Student: The binder covers a patch of helix, strand and loop on the ribonuclease P protein component from Sulfuriferula.

The target is: MNIRYTFPRSCRLLKTDEYSSVFNFRCGKTGQYLNIYAKPNIENSSARLGIVVGKKQLRTAVARNLAKRVVRDMFRLHRNELPNLDYIVRINKPFTKDESNVVRNELILLFKKSKRCLDS

The starting minibinder is: PPEGEWSPQDVANLRAAVRQFAREVVARYPDTPEVRRLKRQAERRQRGDADALLDAYDALAEWEEAQ

This is the structural model for those sequences.
């Protein structure tokens, strides 16, 4: 059994129409720092991730890079457990390194809540 | 499509998604002050950037989830 914790290009939402396709599915869950949106991806063999960071909410490159790293790390760690959904994670609130564990726990909860998008 | 960067086409697609979502909420649910407020908010944000459009989207989604 080969367990992979990588974040390859095939697991990334890259095209404009892929983001809008997820938003048009209309399955979103909200948290304090993050919102997650998900759509079944029956044409792919694994979960995929797109990240949205608003420059108005996260004004510094340091805040934006930290937030993206936390989200990518958590997706990478859970990737083999996640259902075949296309995920978009929106980062709505900046956080510091000291707050990172709270955000990681929120993302775990959002991943659990997003499983309902399979039944939509 | 870059993470956190929105091309004009990305914004146009998001704007269309928000507009359609608002129309479907208005059509599906009773005409209440809450639904009217959501419609007006979505209409105001049609002129905004991607962040404003996502805020409108999230307001509709949070409200619909609570129904």

What is that surface like?

Tutor: The target presents aromatic Tyr19, Phe23 and Tyr37 among basic residues such as Arg26, Arg72 and Arg90. The binder meets this patch with its opening loop and helices 1 and 3. Every structure and outcome here is a computed prediction, plausible but untested by experiment. Each variant is compared with its parent, the best binder so far.

Student: What do S7D, L54D and D55H do together?

Tutor: The variant ranks far lower, with no reliable placement. In the parent's helix 3, Leu54 rests against target Phe23 and Arg90, and Asp55 pairs with that arginine; loop residue Ser7 only grazes target Thr16. The helix substitutions seem the likelier cause.

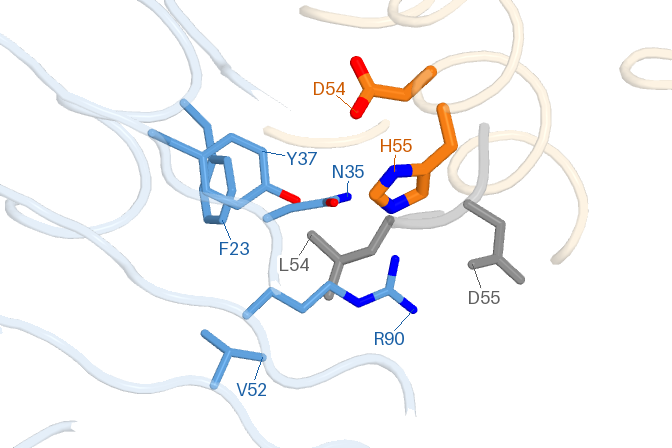
L54D and D55H on the parent's pose near target Phe23 and Arg90, with old side chains gray, new ones orange and target residues blue. In every panel, a dashed line is a polar contact in that particular model; the text counts only contacts that most of the models share.

Student: And F21Q, E24W and D55W?

Tutor: They are predicted to impair binding severely, leaving no convincing complex. The parent holds target Arg26 with Phe21 and Glu24 of helix 1, and target Arg90 with Asp55. Both arginines lose partners at once, so blame cannot be divided.

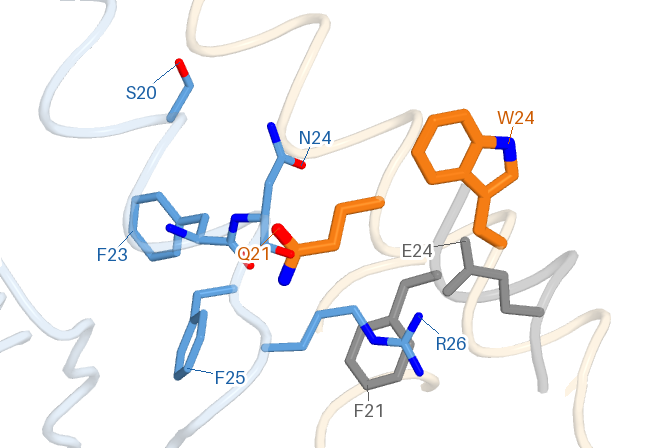
F21Q and E24W on the parent's pose, near target Phe23 and Arg26.

Student: What about Y57K?

Tutor: It is predicted to bind far worse, and its position is uncertain. Binder Tyr57, in helix 3, lies against target Phe23 and Tyr37 and hydrogen-bonds to the Phe23 backbone. A flexible, charged lysine probably cannot replace that ring and hydroxyl.

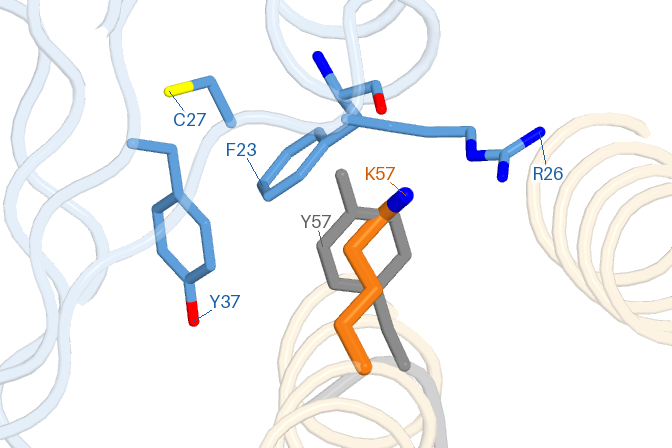
Y57K on the parent's pose, beside target Phe23 and Tyr37.

Student: How does D55N fare?

Tutor: It ranks far lower, without a dependable pose. Asparagine keeps roughly the shape of binder Asp55 but cannot form its salt bridge with target Arg90, suggesting that the charge matters.

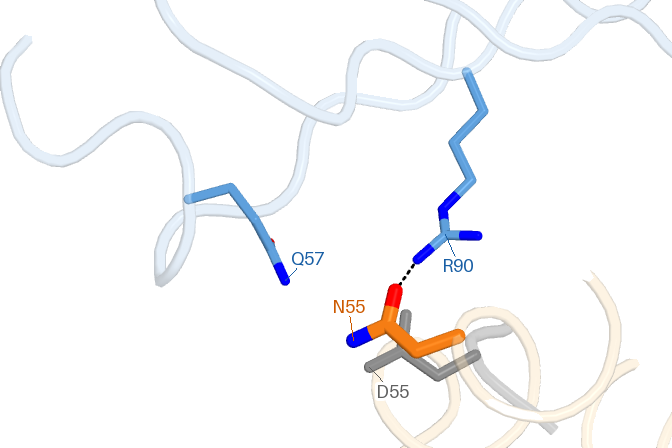
D55N near target Gln57 and Arg90.

Student: What does A61L do?

Tutor: It is predicted to boost binding greatly. Binder Ala61, in helix 3, has no lasting contact, whereas leucine reaches target Cys27, Gly28 and Tyr37, probably filling vacant space with nonpolar surface. Binder Glu3 also gains contact with target Lys68. This becomes the parent.

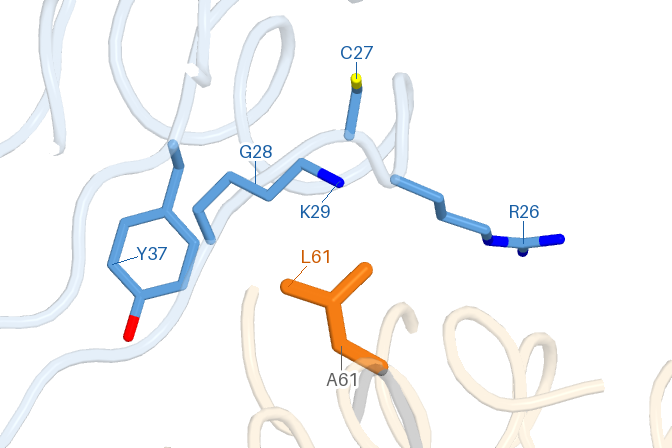
A61L beside target Cys27, Gly28 and Tyr37.

Student: How about D51Y, L61F and E62L?

Tutor: These helix 3 substitutions are expected to reduce affinity sharply. Binder Tyr51 gains a hydrogen bond to the target's Val53 backbone, Phe61 adds target Arg26 to its neighbours, and Leu62 still touches target Thr30. Binder Trp6 leaves target Phe23, but the contacts hardly explain so large a drop. Removing two acids near a basic surface may contribute.

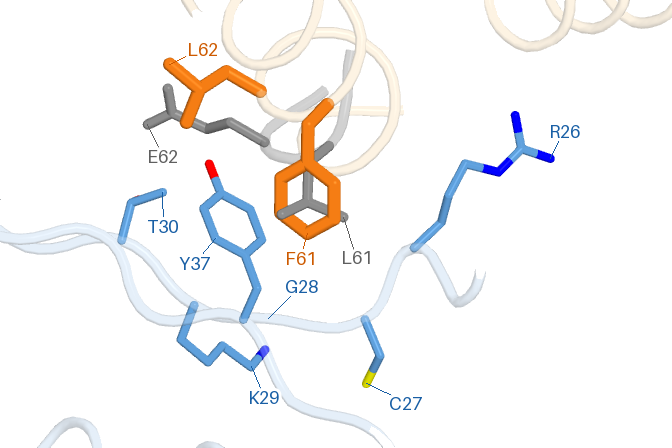
L61F and E62L near target Arg26, Thr30 and Tyr37.

Student: And P1D, Q20R and F21M?

Tutor: The variant ranks lower. At the binder's tip, Asp1 pairs with target Arg72, replacing proline's contacts with target Tyr19. In helix 1, Arg20 remains peripheral and Met21 keeps contact with target Arg26. That arginine gains binder Glu64 as a partner but also lies near the binder's like-charged Arg28, while binder Leu14 loses target Phe23. No single cause stands out.

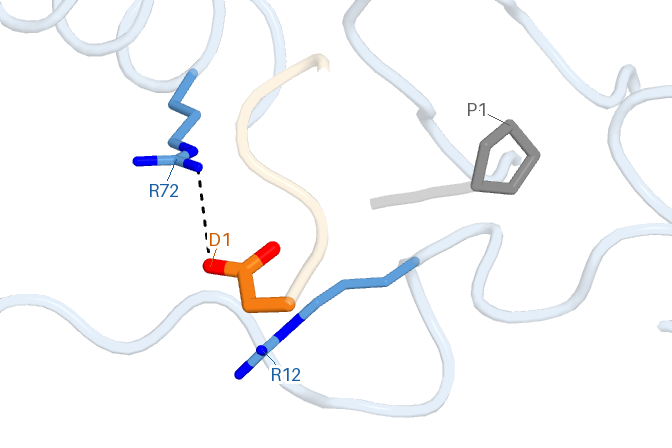
P1D near target Arg12 and Arg72, with the parent laid onto the new pose.

Student: What happens with D10S?

Tutor: It ranks about the same, so the parent stays. Serine preserves the hydrogen bond from helix 1 to target Thr16, though not the packing, and binder Asn13 gains one to target Ser20. The charge seems dispensable.

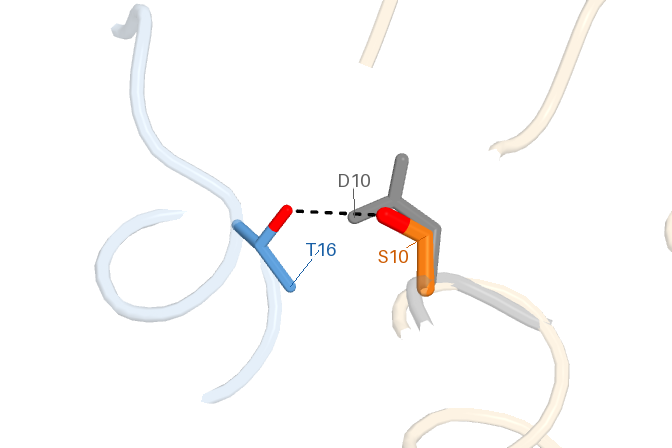
D10S beside target Thr16.

Student: And with D49L?

Tutor: That is predicted to diminish binding greatly, and no clear docking emerges. Binder Asp49, in a loop, forms a salt bridge with target Lys56. Leucine cannot, and it may also suit the loop poorly.

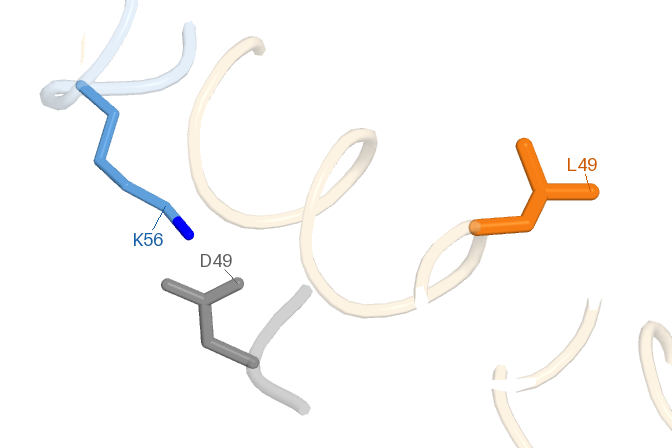
D49L on the parent's pose, beside target Lys56.

Student: What about W6L?

Tutor: It is predicted to improve binding and is carried forward. In the binder's opening loop, tryptophan touches target Phe23 and Val52; leucine touches target Tyr19 and Val52. Some nearby contacts go, but binder Gly4 gains a backbone-to-backbone hydrogen bond with target Val53. The smaller side chain may let the loop settle against that strand.

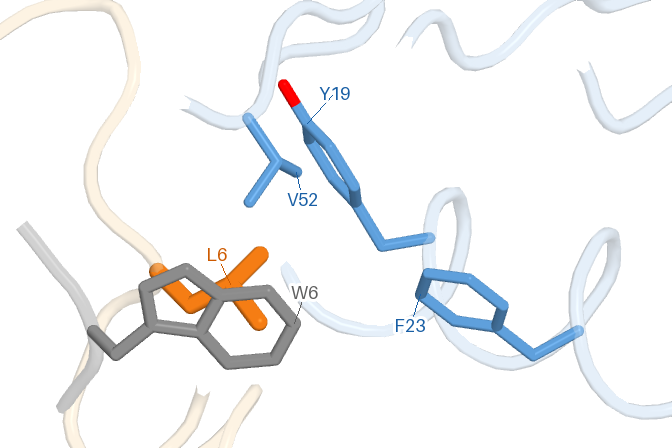
W6L among target Tyr19, Phe23 and Val52.

Student: How does D10L compare?

Tutor: Predicted binding is essentially unchanged, and the parent is kept. Binder Asp10 now only brushes the target, while leucine lies against target Thr16, Tyr19 and Ser20. Binder Leu6 loses that tyrosine, among other shifts, so gains and losses may cancel.

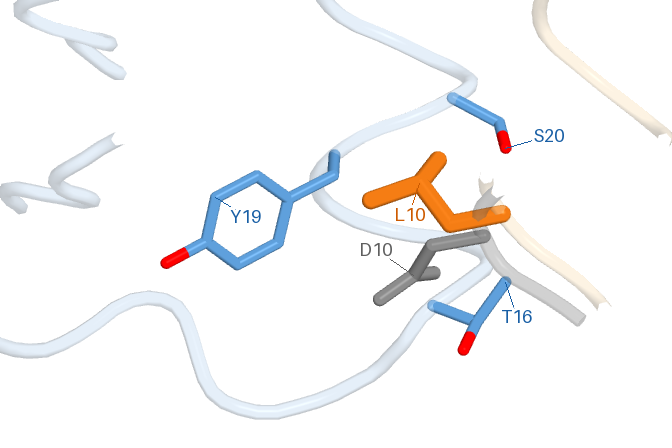
D10L near target Thr16, Tyr19 and Ser20.

Student: What does F21D do?

Tutor: It ranks far lower and cannot be placed with confidence. An acid might seem a natural partner for target Arg26, but binder Phe21 offers it a broad packing surface, which charge apparently cannot replace.

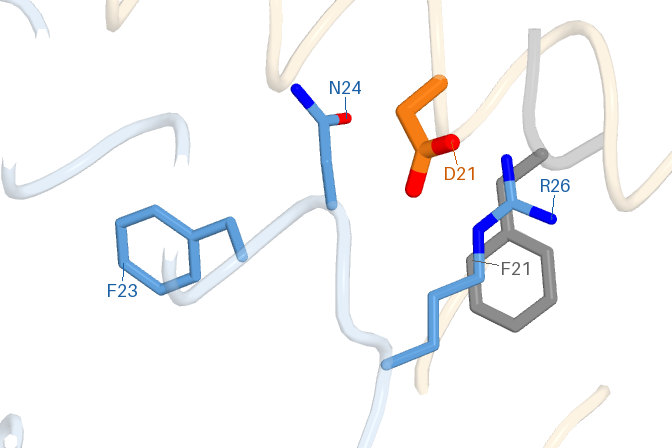
F21D on the parent's pose, near target Asn24 and Arg26.

Student: And E3Q, F21E and E65D?

Tutor: The variant is predicted to bind far worse, with no settled arrangement. It neutralizes binder Glu3, which pairs with target Arg72, and shortens Glu65 of helix 3, which pairs with target Lys29. Another acid replacing binder Phe21 is suspect, though not isolated here.

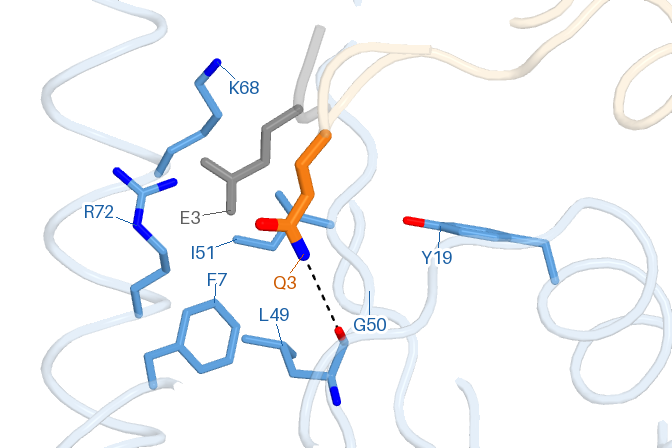
E3Q near target Lys68 and Arg72.

Student: What about G4Y, A17L and F21M?

Tutor: It ranks far lower, and the binder sits differently. Its Tyr4 meets target Gln57 instead of bonding to target Val53. Leu17 and Met21 of helix 1 lie around target Val70, whereas their predecessors face target Arg26. Any of the substitutions could contribute to the move.

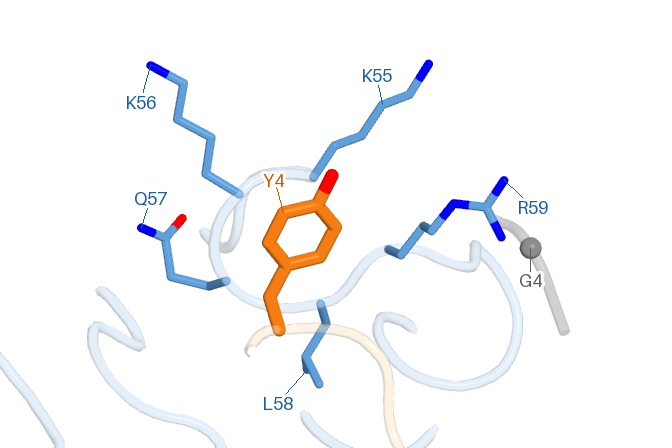
G4Y near target Lys56 and Gln57, with the parent laid onto the new pose.

Student: How does D58F fare?

Tutor: It is expected to reduce affinity greatly. Binder Asp58, in helix 3, hydrogen-bonds to target Asn35 and Tyr37 and pairs with target Arg90. Phenylalanine instead presses against target Lys29, Thr30, Asn35 and Tyr37, and binder Glu62 loses that threonine. The ring may be too bulky, so the lost polar bonds need not be the cause.

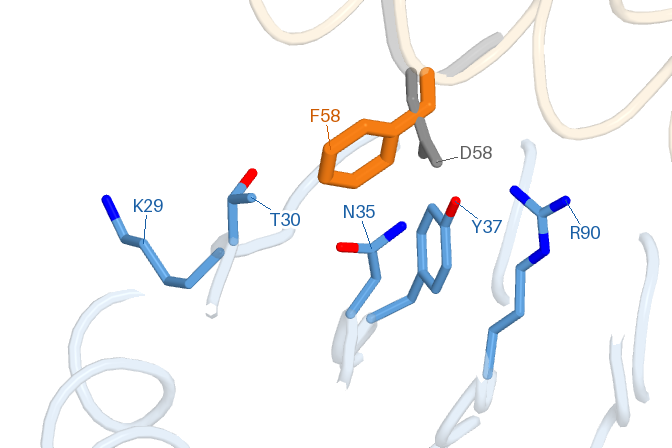
D58F among target Thr30, Asn35, Tyr37 and Arg90.

Student: And A17L, Q20R and Y57K?

Tutor: This variant ranks far lower and lacks a trustworthy pose. Binder Ala17 and Gln20 only skim the target, while Tyr57 engages target Phe23 and Tyr37. Y57K is the likeliest cause, given its effect alone.

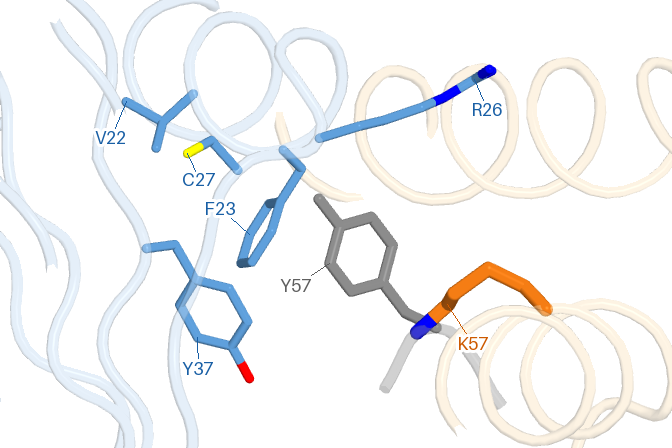
Y57K on the parent's pose, near target Val22, Phe23 and Tyr37.

Student: What do G4D, A16P and F21M do?

Tutor: Together they are predicted to impair binding. Binder Asp4 keeps the backbone bond to target Val53 and adds salt bridges to target Arg64 and Lys68, but binder Glu3 loses that lysine. Binder Met21 still meets target Arg26. Pro16, like the alanine, makes no stable contact, yet may distort the binder's helix 1, where Gln9 loses target Thr16.

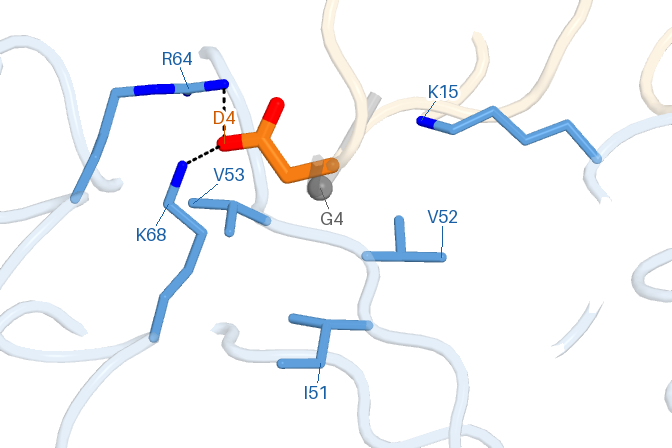
G4D near target Val53, Arg64 and Lys68.

Student: And A17L, R45A and D58A?

Tutor: The combination is expected to enhance affinity and becomes the parent. Binder Leu17 reaches target Phe23 and Asn24, where alanine makes little contact, and binder Asn13 gains a hydrogen bond to target Ser20. Position 45, in binder helix 2, has no steady contact either way. Binder Ala58 gives up the bonds to target Asn35, Tyr37 and Arg90. New packing may outweigh that loss, but no substitution can be credited alone.

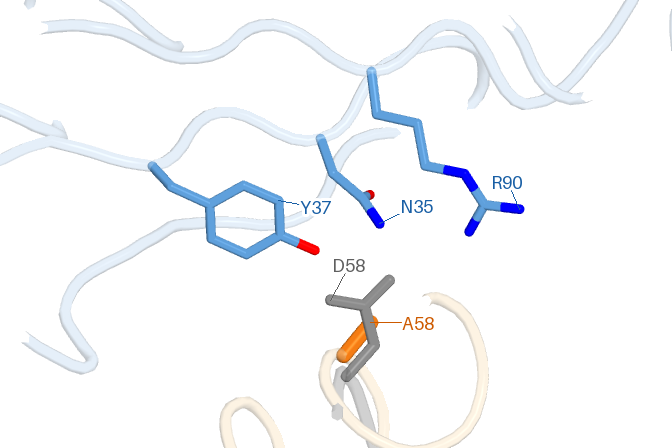
D58A near target Asn35, Tyr37 and Arg90.

Student: Which design is best overall?

Tutor: That last variant, carrying W6L, A17L, R45A, D58A and A61L. It ranks far higher than the start, and its interface is confidently predicted.

Its sequence is: PPEGELSPQDVANLRALVRQFAREVVARYPDTPEVRRLKRQAERAQRGDADALLDAYAALLEWEEAQ

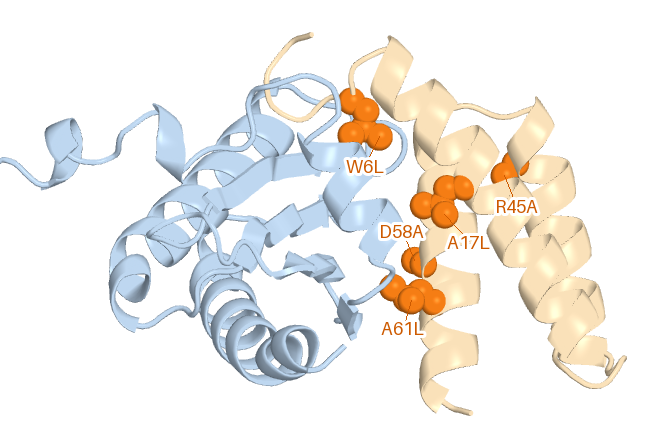
The final complex, with the target pale blue, the binder pale orange and side chains that differ from the start as orange spheres.

Student: So what does this target want from a binder?

Tutor: The predictions favor a nonpolar centre with acidic partners for the surrounding basic residues. Binder Leu14, Leu17, Leu54 and Tyr57 gather around target Phe23, with the tyrosine also bonding to its backbone. Leucine is preferred to alanine at binder position 61, beside target Tyr37, and to tryptophan at position 6, beside target Val52.

Around that centre, they favor binder Phe21 against target Arg26 and aspartates at binder positions 55 and 49, near target Arg90 and Lys56. Binder Glu3, Glu24 and Glu65 also form salt bridges, though none is varied alone. Binder position 10 accepts serine or leucine, and position 58 accepts alanine, at least in combination.

The predictions argue against lysine at binder position 57, an acid at 21, a bulky ring at 58, and neutralizing 49 or 55. Extra contacts alone do not ensure better predicted binding.